# Side chains at the interface of a minibinder and a NUDIX protein

The target is a NUDIX domain-containing protein from Macrococcus: MIWNGVSAIVIKNSKLLIVKSKSENKWSIPTGGIEAGESKEEALVREVHEETGYKVNIIRHVKQMKKKVKEYDVTVDYFYCNIIGGQLEIIDPDNEIAQVKWIEKDEYNKLNWLYPEDKEMIFNYL

The starting design is a minibinder of 65 residues: MKPKTLAELEAAKAEYLRRFFKADRVVMYLLRANPGSPAEEIESAYDTLKRIERDFLKQVREFLQ

Computed backbone of the complex, before any changes:
Amino acid sequence: MIWNGVSAIVIKNSKLLIVKSKSENKWSIPTGGIEAGESKEEALVREVHEETGYKVNIIRHVKQMKKKVKEYDVTVDYFYCNIIGGQLEIIDPDNEIAQVKWIEKDEYNKLNWLYPEDKEMIFNYL
Amino acid sequence: MKPKTLAELEAAKAEYLRRFFKADRVVMYLLRANPGSPAEEIESAYDTLKRIERDFLKQVREFLQ
């Protein structure tokens, strides 16, 4: 069984764009699953817009994380992105995002992160 | 509900996507944030996704008849 997702690394003025989950009360970079008929790039741009209101373009693919959880193969593709428009607005049709924030390097380790595999890798971009 | 017009099918698709993304976030959490989740919980979350997809595909199929 396979689960495929995307995650957006968005840096502006040395600050990282992050979102807070309502249900888990923890932080992540914008992230979500890929819909049928959707490319990875389409899913990434959609997730950033839905969760934060910002429009981005992809500068480059950074890496693919792969892991096996029981019988499930999990992949997450990470993209480094540039803001090209939009404004801070939680559109969030699922009502799952409590907050959107720009953080600096000194705040990074003080926050509760939702996905542990992201922590070391994303820190390298701050 | 069986869609009879294109507008009704588009509404059904929008509702399907809303349900799908909500269920998919549960799967994402169980796999990425809590990989120690019991196998039964992960299986149940996937069964929900599969059921949502089957229900929508049935609506599409009935519309095309």

The site has a largely nonpolar surface formed by target Trp3, Val69, Tyr72, Val74 and Tyr115, and an acidic region that includes target Glu35, Glu47, Glu50 and Glu51. The binder's first helix spans both, while its second helix meets the target's N-terminus and the area around target Lys70.

All structures and outcomes here are computed, not measured: each change in binding reflects how a prediction rates the variant's interface. Each variant is made from, and compared with, the best design so far, called the incumbent.

## The middle of the first helix

The binder with Arg25 changed to Pro is predicted to bind far less avidly than the incumbent. Arg25 forms salt bridges with target Glu47 and Glu51 and a hydrogen bond to the backbone of target Thr31. With proline, no reliable pose emerges. Proline lacks the amide hydrogen that a helix needs, so a distorted backbone is a likely cause.

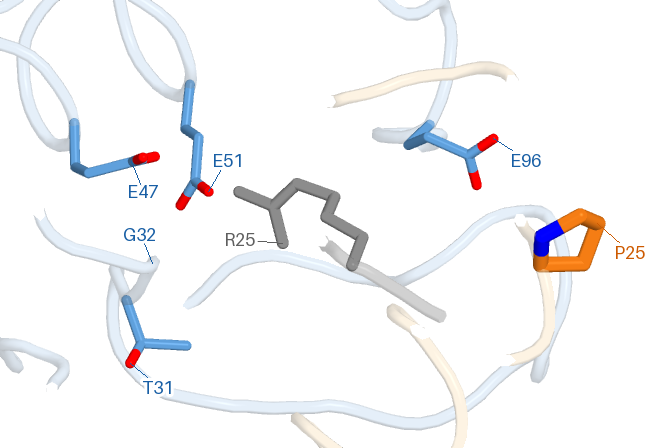
Arg25 to Pro, overlaid on the incumbent's pose, with the old side chain gray, the new one orange, and target residues including Thr31, Glu47 and Glu51 blue. Throughout, dashed lines are the polar contacts of just the one model drawn; some don't hold up in repeat predictions, and the text doesn't count them.

Think of Asp24 to Ile as a large downgrade to predicted binding. Asp24 lies against target Trp3 and hydrogen bonds to it, whereas the variant cannot be placed with confidence. An isoleucine side chain cannot make that bond, which may account for the loss.

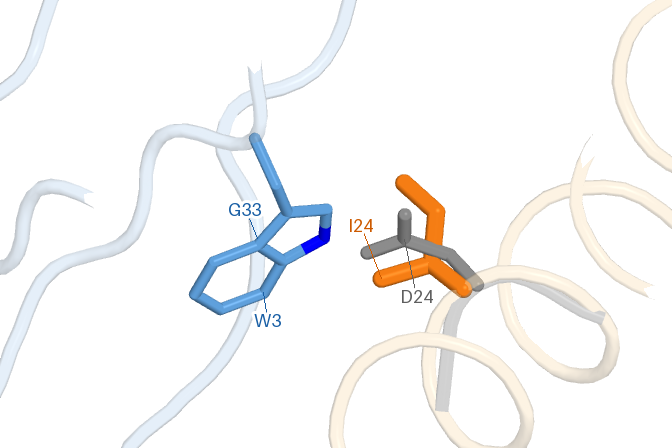
Asp24 to Ile, overlaid on the incumbent's pose beside target Trp3 and Gly33.

For Asp24 to Arg, the computed verdict is a severely impaired binder. Again the pose is uncertain. Arginine can form hydrogen bonds but is long and positive, so the two replacements together suggest that the space beside target Trp3 suits a short hydrogen bond acceptor.

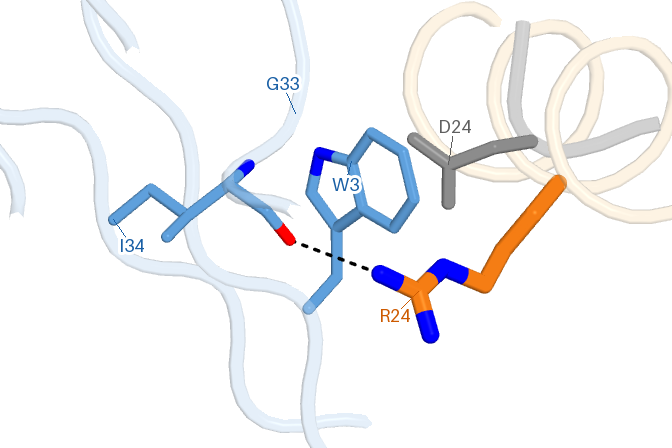
Asp24 to Arg, with target Trp3, Gly33 and Ile34.

With Leu31 changed to Ile, the binder is expected to hold the target much more weakly. Leu31 nestles among target Trp3, Val69, Tyr72 and Val74, and its isomer yields no dependable pose. Isoleucine branches next to the backbone, and that shape probably suits this pocket, or the helix, less well.

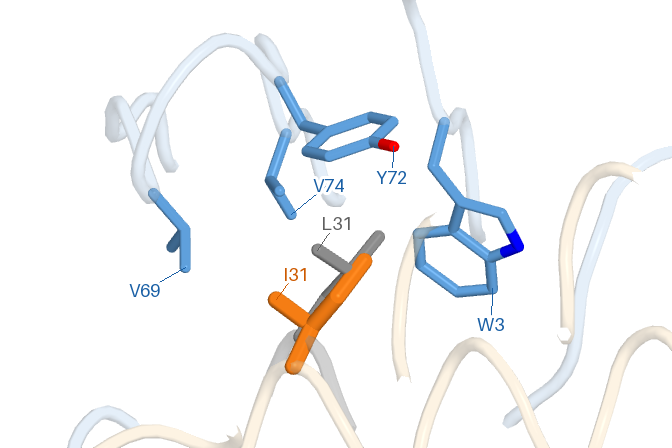
Leu31 to Ile, overlaid on the incumbent's pose among target Trp3, Val69, Tyr72 and Val74.

Tyr29 to Arg amounts to a steep downgrade in modelled binding. The tyrosine rests on target Glu24 and Leu114. Although arginine could in principle pair with the glutamate, the variant has no convincing placement, which suggests that the ring's packing matters more than added charge.

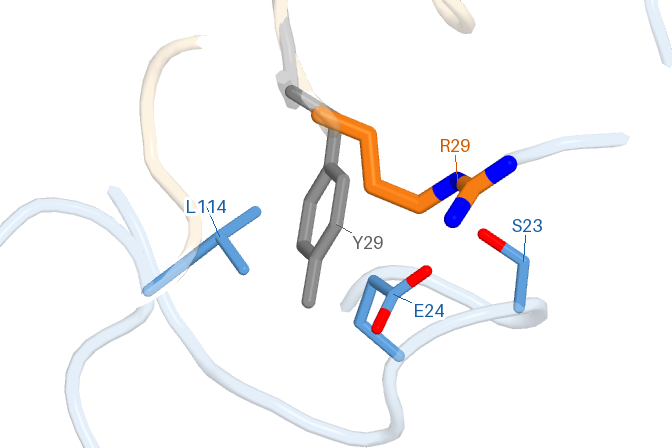
Tyr29 to Arg, overlaid on the incumbent's pose near target Ser23, Glu24 and Leu114.

## The second helix beside target Lys70

The predicted verdict on Ala39 to Trp is a greatly impaired binder. Ala39 sits against target Lys70, and the variant's pose is unresolved. The bulky indole may simply not fit where a methyl group does.

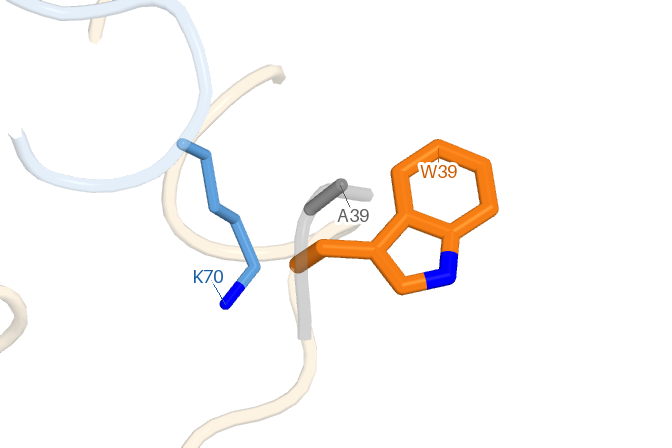
Ala39 to Trp, overlaid on the incumbent's pose beside target Lys70.

Changing Ile42 to Asp is predicted to make binding far less avid. Ile42 contacts target Lys70 and Tyr72, while no trustworthy pose is found for aspartate. A short, charged group is presumably a poor partner for the ring and the lysine's hydrocarbon stem. The starting design remains the incumbent.

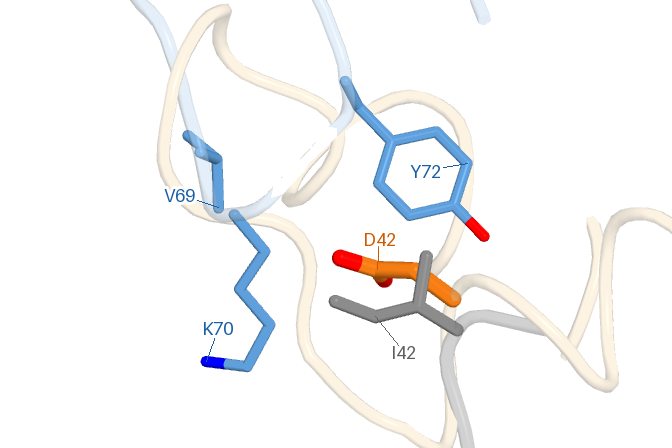
Ile42 to Asp, overlaid on the incumbent's pose near target Val69, Lys70 and Tyr72.

## The acidic region and the target's N-terminus

Think of Phe21 to Lys as an upgrade to predicted binding. On the first helix, phenylalanine leans on target Glu35 and Arg46. Lysine instead forms salt bridges with target Glu47 and Glu50 and touches target Pro93 and Asp94.

There are apparent costs: the lysine approaches the like charge of target Arg46, binder Arg25 loses its bonds to target Thr31 and Glu47, and binder Ser37 loses a backbone hydrogen bond to target Lys70. Even so, a flexible cation seems to suit these acidic surroundings better than a nonpolar ring. Lys21 is carried forward.

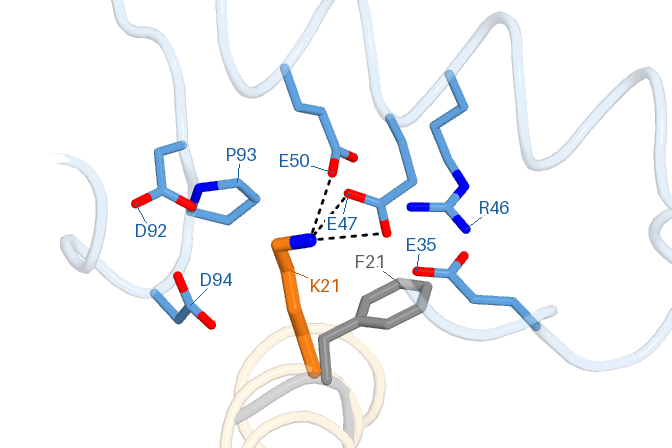
Phe21 to Lys, with target Glu35, Arg46, Glu47, Glu50, Pro93 and Asp94.

For Glu43 to Arg, the computed verdict is an improved binder. Glutamate, on the second helix, only grazes target Tyr72, whereas arginine lies against target Met1. The first helix gains contacts too: binder Tyr16 hydrogen bonds to the backbone of target Ala36, and binder Leu17 and Phe20 meet target Glu35 and Ile34, respectively. The benefit may therefore come partly from how the whole binder settles. Arg43 joins Lys21 in the incumbent.

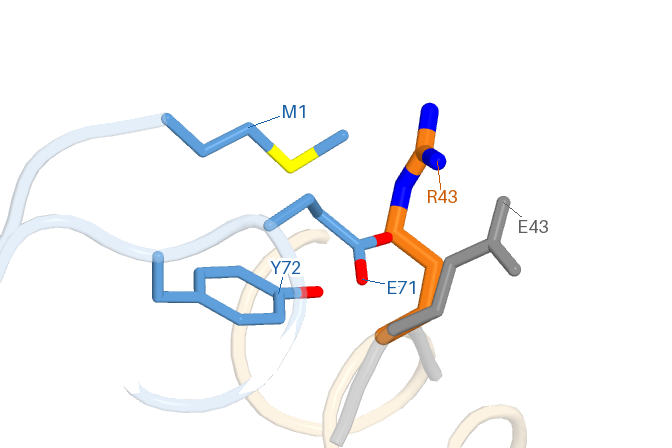
Glu43 to Arg, with target Met1, Glu71 and Tyr72.

## Both helices and their connecting loop

The binder with Ala39 changed to Gly is expected to bind about as avidly as the incumbent. Contact with target Lys70 dwindles, so smallness seems to matter more here than the methyl group's packing. Ala39 stays.

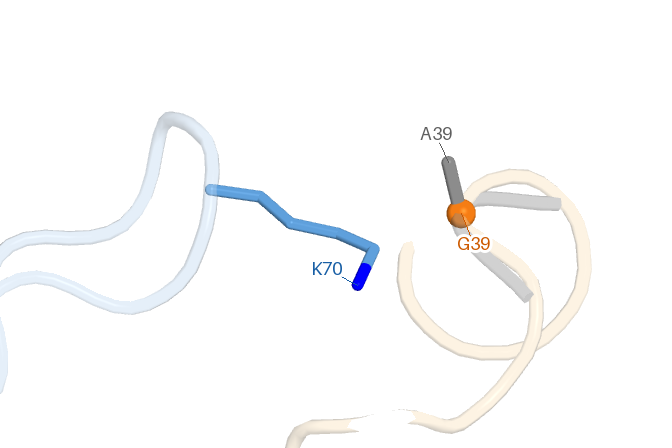
Ala39 to Gly, beside target Lys70.

Arg25 to Tyr counts as neutral for predicted binding. In this incumbent, Arg25 forms salt bridges with target Glu51, Asp92 and Asp94. Tyrosine trades them for hydrogen bonds to target Ser23 and Glu96, still resting against the latter. The charge thus appears dispensable, consistent with proline's trouble lying in the backbone. Arg25 is retained.

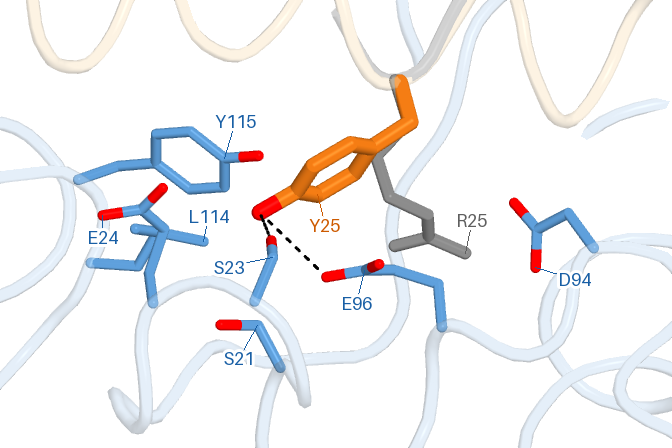
Arg25 to Tyr, with target residues including Ser23, Asp94 and Glu96.

The modelled verdict on Arg18 to Val is an equivalent binder. Neither side chain makes lasting contact with the target from this first-helix position, and the replacement is not kept.

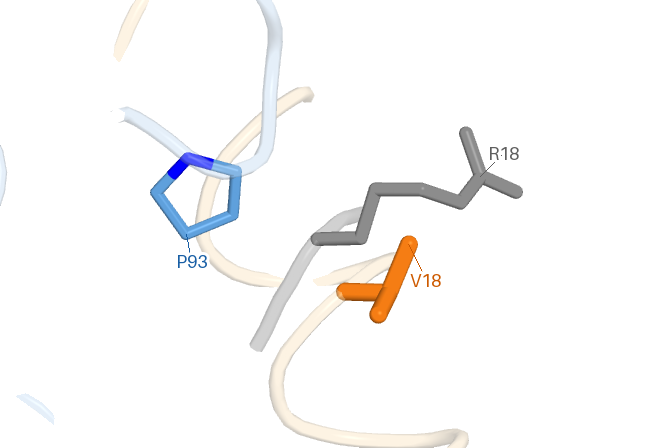
Arg18 to Val, with target Pro93.

With Pro35 changed to Val, predicted binding is about as strong as before. The loop proline touches target Val69 and makes a backbone hydrogen bond to target Lys70. Valine keeps neither contact, and binder Ala33 parts from target Leu114. The contacts do not explain why this costs so little. Pro35 stays.

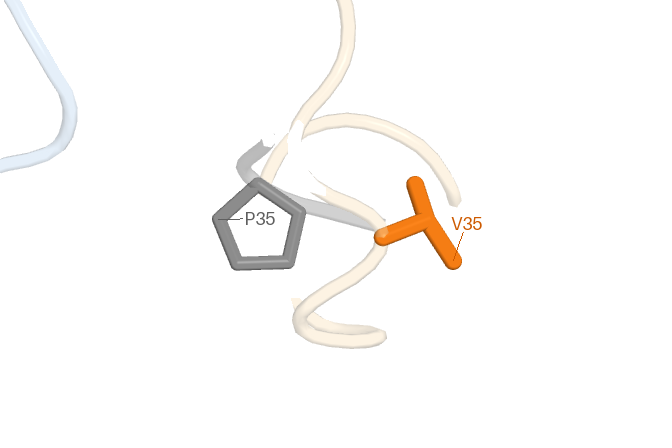
Pro35 to Val, with the incumbent overlaid on the variant's pose and no target residue near enough to draw.

Think of binder Tyr46 to Arg as a major downgrade to computed binding. From the second helix, tyrosine lies against target Met1, Ile2 and Tyr72 and hydrogen bonds to the backbone of that isoleucine. Arginine keeps only target Tyr72, and the contacts that binder Tyr16, Leu17 and Phe20 gained with Arg43 disappear. The ring plausibly helps seat both helices, and it is retained.

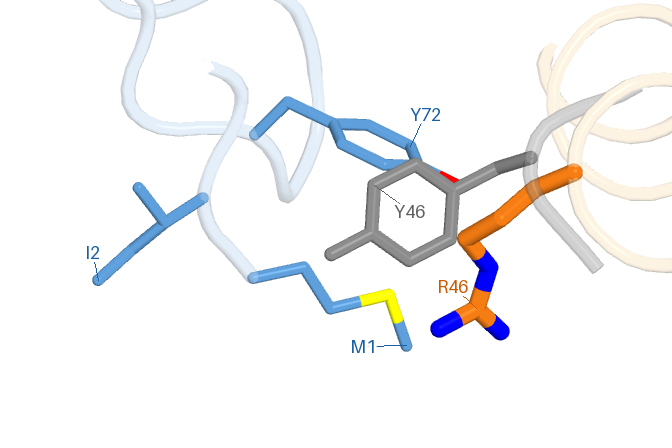
Binder Tyr46 to Arg, with target Met1, Ile2 and Tyr72.

## The acidic region and the surface around target Trp3

For Leu17 to Arg, the predicted verdict is an improved binder. Leucine, on the first helix, merely rests against target Glu35. Arginine preserves that contact and adds salt bridges to target Glu35 and Glu50, which probably outweigh its nearness to target Arg46. Binder Tyr16 also gains contact with target Glu35, and binder Phe20 with target Gly33. Arg17 is carried forward.

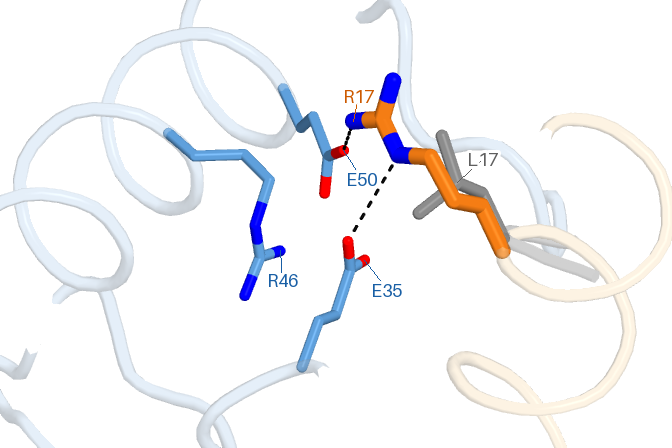
Leu17 to Arg, with target Glu35, Arg46 and Glu50.

The binder with Leu31 changed to Val is expected to bind less avidly than this incumbent. Valine still reaches target Val69 and Val74 and gains a backbone hydrogen bond to target Lys67, but loses target Trp3 and Tyr72. Elsewhere, binder Tyr29 shifts its hydrogen bonding from target Glu24 to target Ser21 and Glu96, while binder Phe20 leaves target Gly33 and binder Ile42 leaves target Lys70. As with isoleucine, branching beside the backbone seems a poor match, and Leu31 stays.

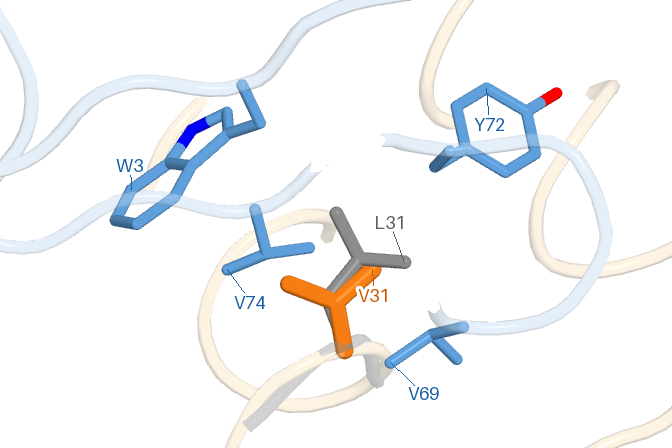
Leu31 to Val, among target Trp3, Val69, Tyr72 and Val74.

Regard Lys21 to Arg as neutral for modelled binding. Lysine now pairs with target Glu47, Glu50, Glu51 and Asp92. Arginine only contacts target Pro93, and binder Arg25 loses its bridge to target Asp92. A positive charge in this neighborhood may matter more than any particular pairing. Lys21 is retained.

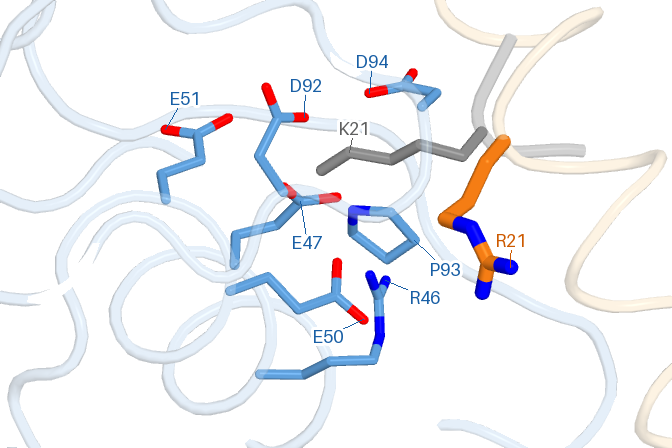
Lys21 to Arg, with target Glu47, Glu50, Glu51, Asp92 and Pro93.

The computed verdict on Lys50 to Arg is an equivalent binder. This second-helix lysine just brushes target Ile2, and arginine is similarly marginal against target Ile2 and Trp3. Binder Phe20 loses contact with target Gly33 at no evident cost. The incumbent is unchanged.

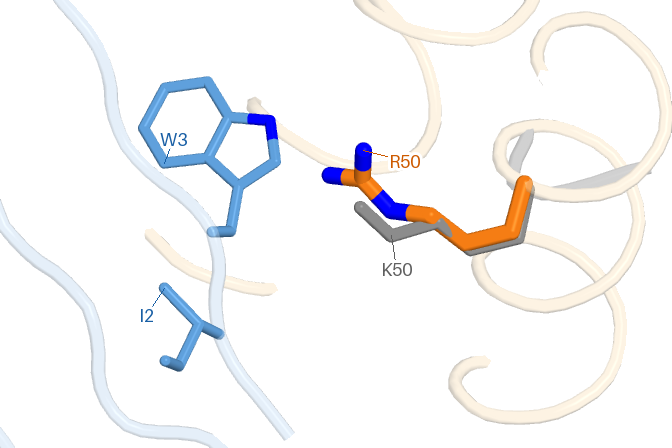
Lys50 to Arg, near target Ile2 and Trp3.

## The whole interface

The best design combines Leu17 to Arg, Phe21 to Lys and Glu43 to Arg. It is predicted to bind far better than the start, with a confidently modelled interface.

Its sequence is: MKPKTLAELEAAKAEYRRRFKKADRVVMYLLRANPGSPAEEIRSAYDTLKRIERDFLKQVREFLQ

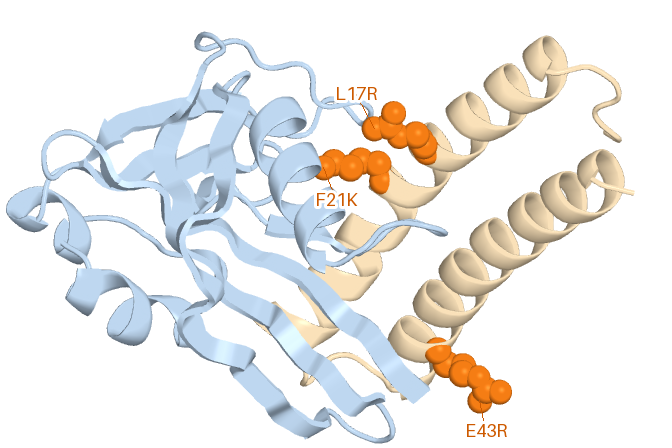
The final complex, with the target pale blue, the binder pale orange, and side chains that differ from the start as orange spheres.

The predictions favor a binder that fits closely around target Trp3 and the neighboring nonpolar surface. On the binder, that means a short acceptor at 24, leucine at 31, a nonpolar side chain at 42, and tyrosines at 29 and 46. Binder Met28 and Arg32 also contact target Trp3 and Tyr115, with Arg32 bridging to target Glu117 and Asp118, though no variant tests them.

Toward the acidic region, the predictions favor long, positive side chains at binder positions 17 and 21, while 25 accepts arginine or tyrosine. Arginine is also preferred to glutamate at 43, beside target Met1. Binder positions 18, 35 and 50 tolerate the replacements tried. The changes to avoid are proline within the first helix, early branching at 31, bulk at 39, a carboxylate at 42, and loss of the aspartate at 24 or the rings at 29 and 46.